# Side-chain replacements in a nanobody designed against RelE

The site on RelE posed a problem of mixed chemistry: charged and polar groups lay beside aliphatic and aromatic ones, across helices, strands and loops. A binder covering such a surface has to bury the nonpolar parts while compensating polar groups for the water they lose. RelE is the mRNA-degrading endonuclease of the bacterial RelBE toxin-antitoxin system.

Target sequence: MGMKYEILLTDTAREHYRGLDARGRSSVKKGLKDHLTYEPAKPSRSRIKRLRGMEHPEYRLRLDPYRIFYDVSGRTVVVLAIVPKNKTAKWLETYGVYFQWQNF

Starting nanobody (VHH, 119 residues): ELQLVESGGGLVQAGGSLTVSCAASGFAFRFYDMGWSRQAPGKERELVAAILYYGRINYADTVKGRFTISRDNAKNTLYLQMNSLKPEDTAMYYCAKIYYSDGPKPDYWGQGTQVTVSG

Co-folded model of the target and the binder:
Amino acid sequence: MGMKYEILLTDTAREHYRGLDARGRSSVKKGLKDHLTYEPAKPSRSRIKRLRGMEHPEYRLRLDPYRIFYDVSGRTVVVLAIVPKNKTAKWLETYGVYFQWQNF
Amino acid sequence: ELQLVESGGGLVQAGGSLTVSCAASGFAFRFYDMGWSRQAPGKERELVAAILYYGRINYADTVKGRFTISRDNAKNTLYLQMNSLKPEDTAMYYCAKIYYSDGPKPDYWGQGTQVTVSG
């Protein structure tokens, strides 16, 4: 086995995770461990995609029906969001802009 | 055990400057979005500044240009530098972890630090 990464959910991703039903939580937990523990930065045709053209998030993991957006920082995978596949385009378009647009 | 401890408040004259600090422990601080809220007497808390874990910053319009949020990840410390202070900046200032749901949602763990601006 290669070098092992720590997987950390941000508060945002943790709230997304807690909002899943029990089946979704189990599937996501297993999928994060299976796919991001050893080669989180290795793009694949169907699972891991580098998101070019944006600074953050850096990567997307496909875990149907979800998409997992994350960064890799040293030996840590920082999970930023767990989003249903039908809402990923909106989430990506509004993530940075939405945060800045909302002046609190 | 998660802790956020605010400090550095005090009495300052209008037009003056003050920096408040927040010492964080019990979590991997460098990977969390953080912010400052304030609560004036008789008012609700309002988020005035936020810094995302990768460095993007946002301010409320009422403090933009006068306040600067920053973080020192080596010291697990969040800062708010407040310049050109006005009496309406008088409030209890709270450090928060921020999560993102239907907008930024501050999560408070400390007792706050009082800033009082006299005219």
């Amino acid at each position: 086995m290669g070098m092992k990464y720590e997987i950390l959910l941000t508060d945002t991703a943790r709230e997304h995770y807690r909002g899943l039903d029990a089946r979704g939580r189990s599937s996501v937990k297993k999928g994060l461990k299976d796919h991001l523990t050893y080669e989180p930065a290795k793009p694949s045709r169907s699972r891991i995609k580098r998101l070019r053209g944006m600074e953050h998030p850096e990567y997307r993991l496909r875990l149907d029906p979800y998409r997992i957006f994350y960064d890799v920082s040293g030996r840590t995978v920082v999970v930023l969001a767990i989003v249903p596949k039908n809402k990923t385009a909106k989430w990506l378009e509004t993530y940075g802009v939405y945060f800045q647009w909302q002046n609190f | 055990e998660l802790q956020l401890v605010e400090s550095g408040g005090g009495l300052v004259q209008a037009g003056g400057s003050l920096t408040v600090s927040c010492a964080a422990s019990g979590f991997a601080f460098r990977f969390y979005d953080m912010g400052w809220s304030r609560q004036a007497p008789g008012k609700e808390r309002e988020l005035v500044a936020a810094i995302l874990y990768y460095g993007r910053i946002n301010y409320a319009d009422t403090v933009k240009g006068r306040f600067t949020i920053s973080r020192d990840n080596a010291k697990n410390t969040l800062y708010l530098q407040m310049n050109s202070l006005k009496p309406e900046d008088t409030a209890m200032y709270y450090c928060a972890k921020i999560y993102y749901s239907d907008g930024p949602k501050p999560d408070y763990w400390g007792q706050g630090t009082q800033v009082t601006v006299s005219g």

All structures and binding outcomes described here came from computational prediction, and none was measured. Residues are numbered sequentially along each chain, not by an antibody scheme. Each trial made one replacement in the parent sequence, meaning the best binder design up to that point, and was judged against it.

Trial 1. The replacement p.Asn58Trp exchanged a small amide in CDR2 for a bulky indole. The starting design had no reliable placement on RelE, so the partners of Asn58 were unknown. Predicted affinity was essentially unchanged, and the parent sequence was kept. The variant was no more securely placed.

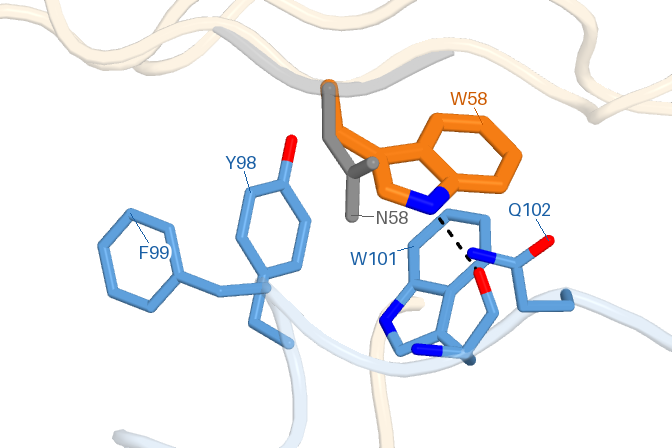
The p.Asn58Trp site, with the old binder laid onto the new pose, showing the old side chain in gray, the new one in orange and target Tyr98, Phe99, Trp101 and Gln102 in blue. Dashes in these pictures mark polar contacts in a single prediction; the text counts only contacts that most of the models share.

Trial 2. In CDR3, p.Asp102Glu lengthened an acidic side chain whose contacts could not be assigned. The calculation neither favored nor disfavored it, and Asp102 stayed. The charge was conserved, and the binding mode remained undefined.

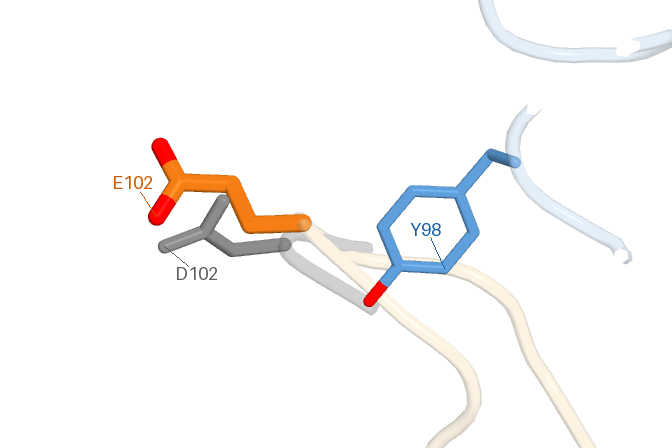
The p.Asp102Glu site with target Tyr98.

Trial 3. The CDR2 replacement p.Tyr53Leu put a branched aliphatic group in place of a phenol with no established partners. The variant was a poorer predicted binder and was set aside. Without a dependable pose, no particular contact could account for the loss.

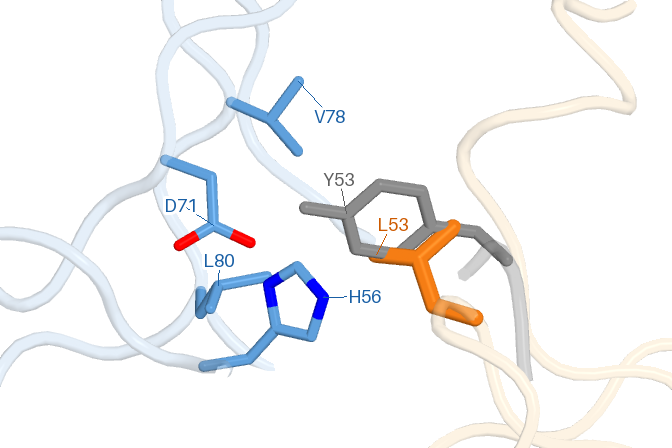
The p.Tyr53Leu site with target His56, Asp71, Val78 and Leu80.

Trial 4. At the same unplaced residue, p.Tyr53Phe kept the ring and removed only the hydroxyl. Predicted affinity was lower, so tyrosine was retained. The pose was still uncertain, but the comparison suggested that the hydroxyl contributed.

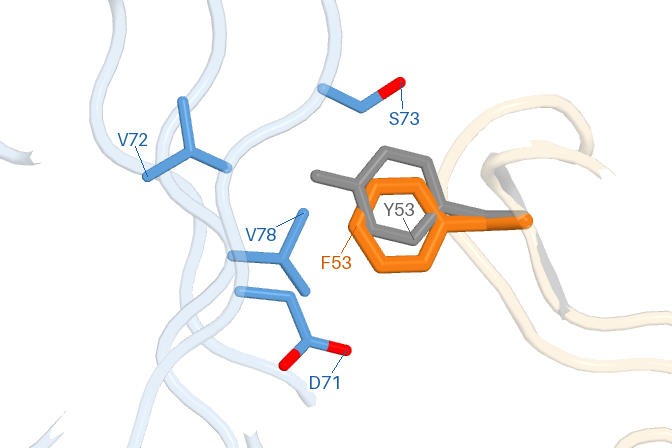
The p.Tyr53Phe site, with the old binder laid onto the new pose, beside target Asp71, Val72, Ser73 and Val78.

Trial 5. Next along CDR2, p.Tyr54Asn substituted a short amide for a ring whose contacts were likewise unknown. It was disfavored by the calculation and dropped. Neither structure was reliable enough to explain why.

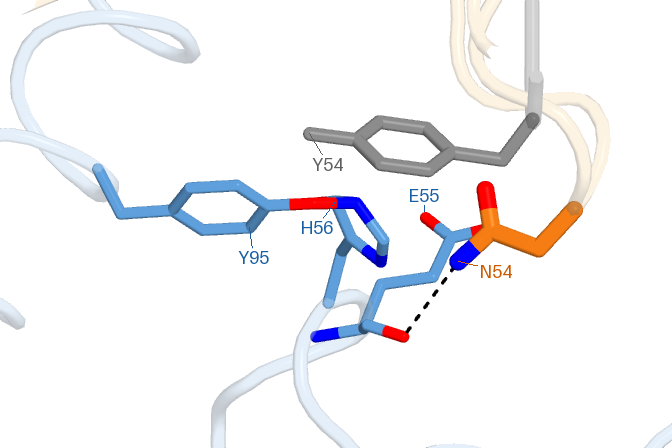
The p.Tyr54Asn site with target Glu55, His56 and Tyr95.

Trial 6. In CDR3, p.Asp107Ser exchanged a carboxylate with no assignable partner for a small, neutral hydroxyl. Predicted affinity was far higher, and the variant became the parent sequence. The binder now took a defined position, with Ser107 hydrogen-bonded to target Asp11 on a helix. Aspartate had probably been repelled by that acidic residue, whereas serine could donate a hydrogen bond to it.

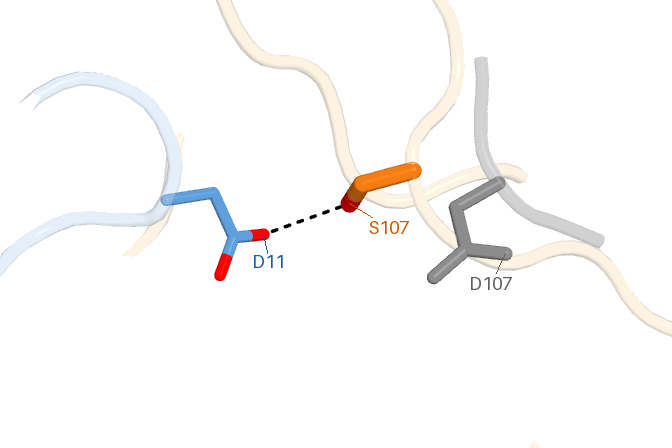
The p.Asp107Ser site with target Asp11.

Trial 7. The replacement p.Pro104Asn altered a CDR3 proline that only grazed target Phe104. It was predicted to destabilize the complex greatly and was not kept. The binder no longer had a dependable placement. So slight a contact hardly explained the loss; the proline ring may instead have restrained the loop in a suitable shape.

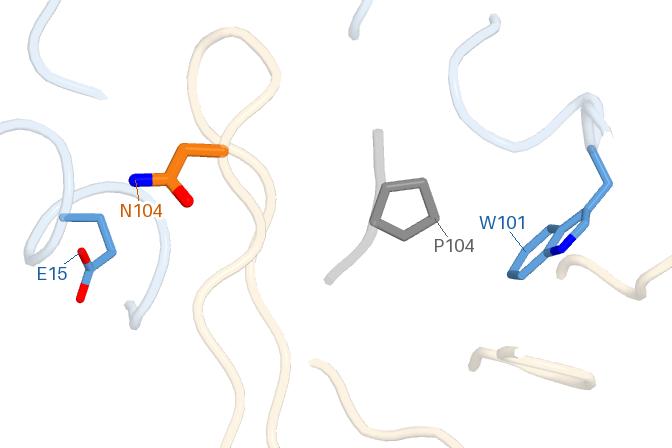
The p.Pro104Asn variant laid onto the earlier design's pose, with target Glu15 and Trp101.

Trial 8. The replacement p.Tyr53Phe was repeated in the Ser107 background, where binder Tyr53 hydrogen-bonded to target Asp71 and lay against Asp71, Val78 and Leu80. The result was a poorer predicted binder, and Tyr53 stayed. The pose shifted, leaving Phe53 against only target Leu80, while binder Arg30 gained a hydrogen bond to target Ser73. The hydroxyl probably anchored the ring on these strands.

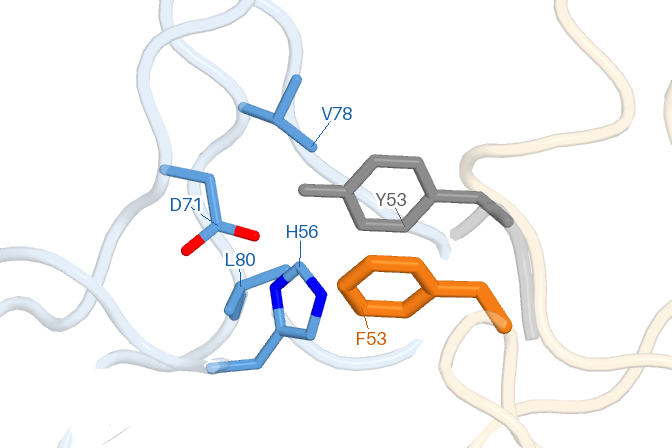
The p.Tyr53Phe site with target His56, Asp71, Val78 and Leu80.

Trial 9. In CDR3, p.Tyr100Ala truncated a residue that rested on target Phe99 and made a backbone hydrogen bond to target Thr12. The calculation strongly disfavored it, and the parent sequence stood. No reliable pose remained. Because alanine can make the same backbone bond, the loss more likely arose from the missing ring, through its packing or its support of the loop.

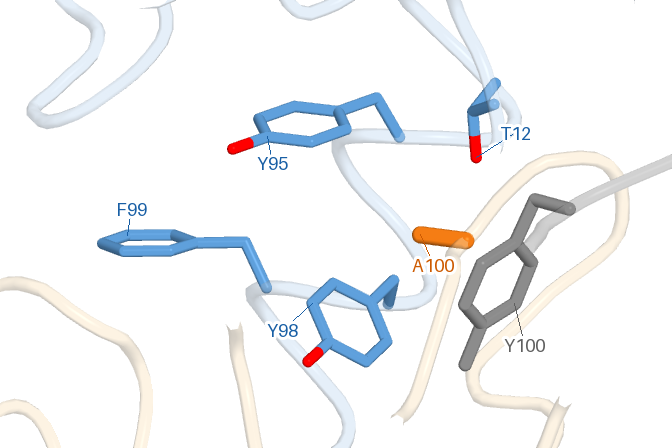
The p.Tyr100Ala site with target Thr12, Tyr95, Tyr98 and Phe99.

Trial 10. The CDR1 replacement p.Phe31Lys introduced a flexible cation where a phenyl ring had covered target Leu8, Ser73, Thr76 and Val78. Predicted affinity was far lower, so Phe31 was retained. The variant could not be placed with confidence. Lysine presumably matched this uncharged, partly aliphatic patch poorly, since burying its charge there would be costly.

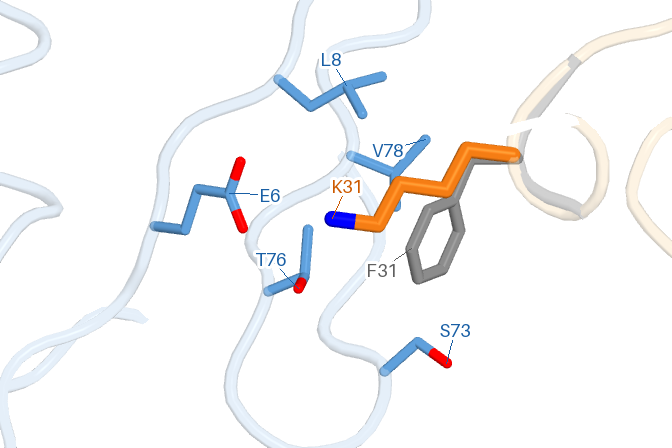
The p.Phe31Lys variant laid onto the earlier design's pose, with target Glu6, Leu8, Ser73, Thr76 and Val78.

Trial 11. In CDR3, p.Pro106Val changed a residue with no consistent target contact. The variant was a better predicted binder and was carried forward. Val106 also lacked a regular partner, but binder Tyr99 traded packing against target Glu15 for a hydrogen bond to it, and binder Ser101 gained one too. Binder Lys97 came near the like-charged target Arg14. Releasing the proline constraint may have let the loop present its hydroxyls to Glu15, outweighing that repulsion.

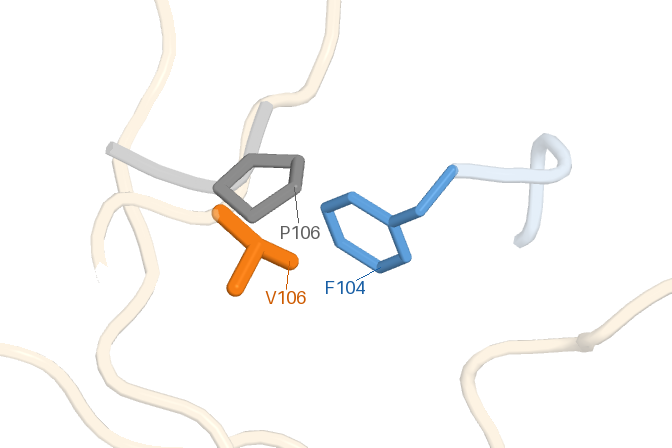
The p.Pro106Val site with target Phe104.

Trial 12. The replacement p.Tyr59Trp enlarged a CDR2 aromatic residue that made no persistent contact with RelE. Predicted affinity stayed about level, and Tyr59 was kept. Tryptophan made no lasting contact either, which probably explained the indifference.

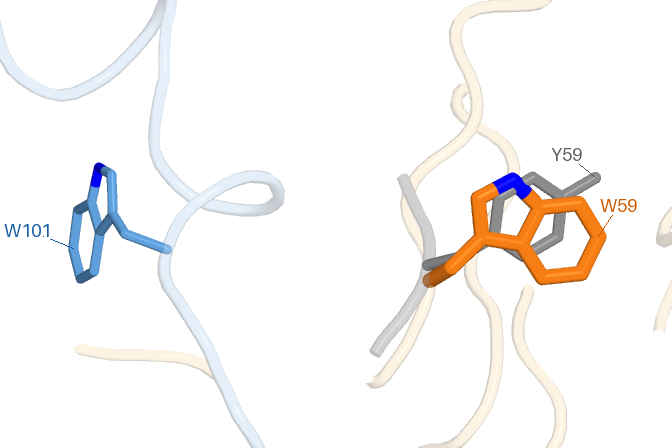
The p.Tyr59Trp site with target Trp101.

Trial 13. Also in CDR2, p.Ile57Thr put a smaller, polar side chain at a position that did not regularly touch the target. It was predicted to stabilize the complex and entered the parent sequence. Thr57 gained no partner itself. Elsewhere, binder Asp33 and Ala50 settled against target Tyr98, binder Leu52 met target Gly96, and binder Lys97 was no longer close to target Arg14. The benefit appeared indirect, perhaps a closer seating against the target loop.

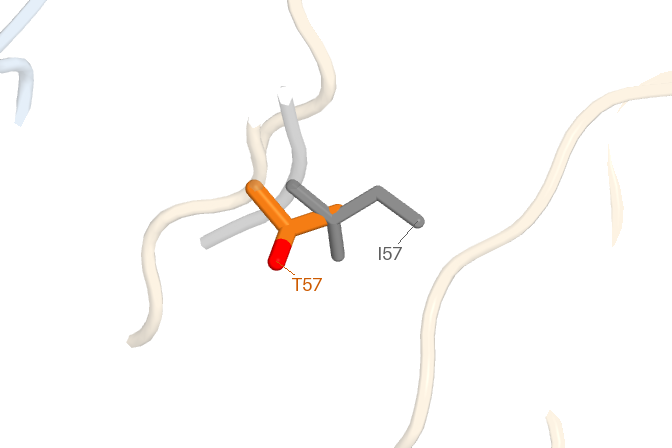
The p.Ile57Thr site, with no target residue near enough to be drawn.

Trial 14. With p.Tyr53Asn, a short amide replaced the CDR2 phenol that hydrogen-bonded to target Asp71 and pressed against Asp71 and Val78. This was a far poorer predicted binder and was discarded. Its placement became uncertain. Together with the leucine and phenylalanine variants, the result implied that the position needed both a ring for packing and a donor able to reach Asp71.

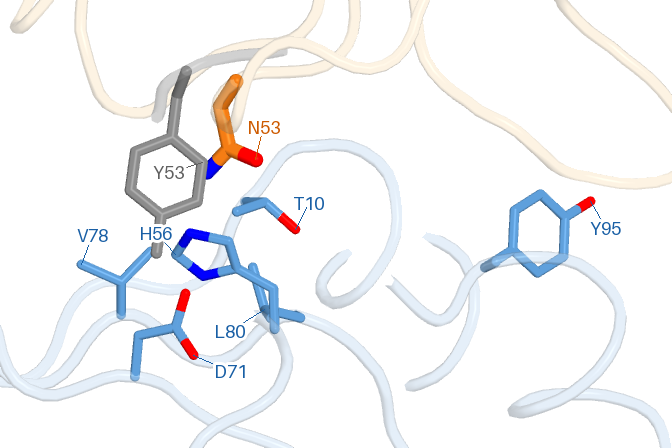
The p.Tyr53Asn site with target Thr10, His56, Asp71, Val78, Leu80 and Tyr95.

Trial 15. The replacement p.Tyr54Gly removed a CDR2 side chain that lay against target His56 and Tyr95. The calculation disfavored it heavily, and tyrosine remained. Gly54 merely brushed His56. Binder Tyr53 gained contact with target Leu80, but binder Ala50 lost its packing on target Tyr98, and hydrogen bonds were lost from binder Asn58 to that residue's backbone and from binder Tyr99 to target Glu15. Since asparagine had also been disfavored, the ring probably supplied packing that steadied the wider interface.

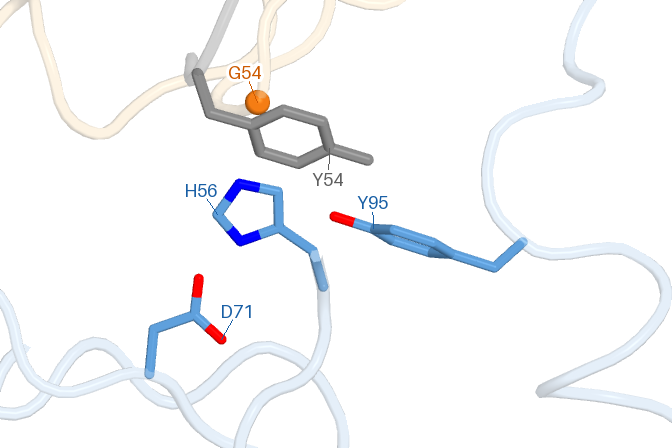
The p.Tyr54Gly site with target His56, Asp71 and Tyr95.

Trial 16. In CDR3, p.Tyr99Ile put an aliphatic group in place of a phenol that lay along target Asp11, Thr12 and Glu15 and hydrogen-bonded to Glu15. Predicted affinity was much lower, and the replacement was rejected. Ile99 still touched Asp11 and Thr12, but not Glu15. The pose moved: binder Asp33 lost its hydrogen bond and packing with target Tyr98, binder Leu47 left target Phe99, and both Leu47 and binder Pro104 met target Phe104. Isoleucine probably lacked the reach and the donor that this acidic helix called for.

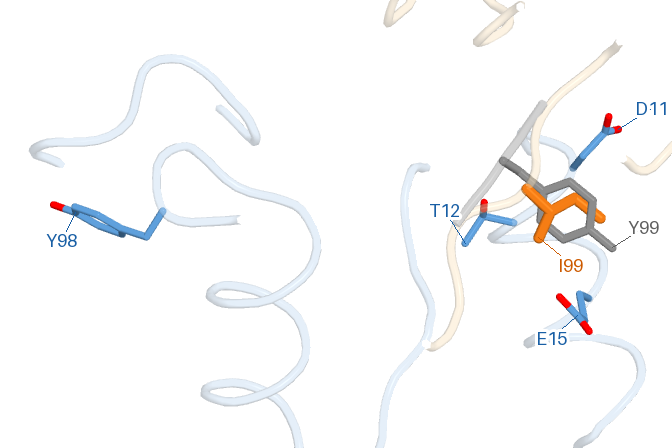
The p.Tyr99Ile site with target Asp11, Thr12, Glu15 and Tyr98.

The best design overall combined p.Asp107Ser, p.Pro106Val and p.Ile57Thr. It was a far better predicted binder than the start, with a confidently modelled interface.

Final sequence: ELQLVESGGGLVQAGGSLTVSCAASGFAFRFYDMGWSRQAPGKERELVAAILYYGRTNYADTVKGRFTISRDNAKNTLYLQMNSLKPEDTAMYYCAKIYYSDGPKVSYWGQGTQVTVSG

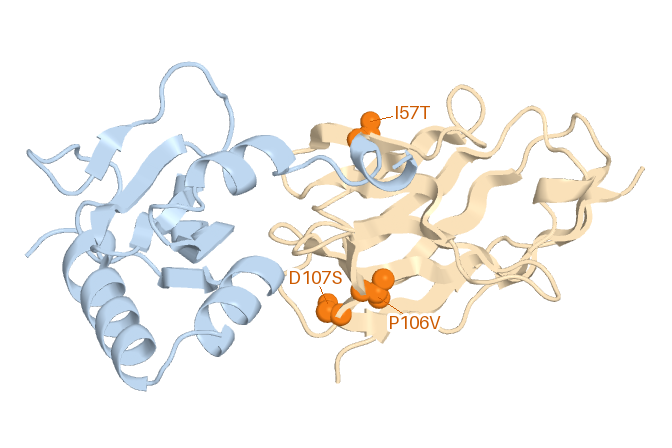
The whole final complex, with the target in pale blue, the binder in pale orange and the side chains that differ from the start as orange spheres.

Opposite the acidic target helix, the predictions favored hydrogen-bond donors. Binder Ser107 bonded to target Asp11, and binder Tyr99 and Ser101 to target Glu15. Binder Lys97 and Lys105 added salt bridges to Asp11 and Glu15, respectively, although neither lysine was varied.

On the target strands and loops, the predictions favored aromatic side chains: binder Phe31 over target Leu8, Thr76 and Val78; binder Tyr53, with its hydroxyl on target Asp71; and binder Tyr54 against target His56 and Tyr95. Target Tyr98 was surrounded by binder Tyr100 and Pro104, along with the untested Asp33, Leu47, Ala50, Leu52 and Ile98. Outside direct contact, Val106 and Thr57 were preferred in the binder, apparently for their effect on other residues.

The features to avoid in the binder, according to the predictions, were an acid at position 107, a lysine at 31, loss of the hydroxyl at 53, and smaller, nonaromatic side chains at 53, 54, 99 or 100. Proline had to be judged by position, being favored over asparagine at 104 but disfavored relative to valine at 106.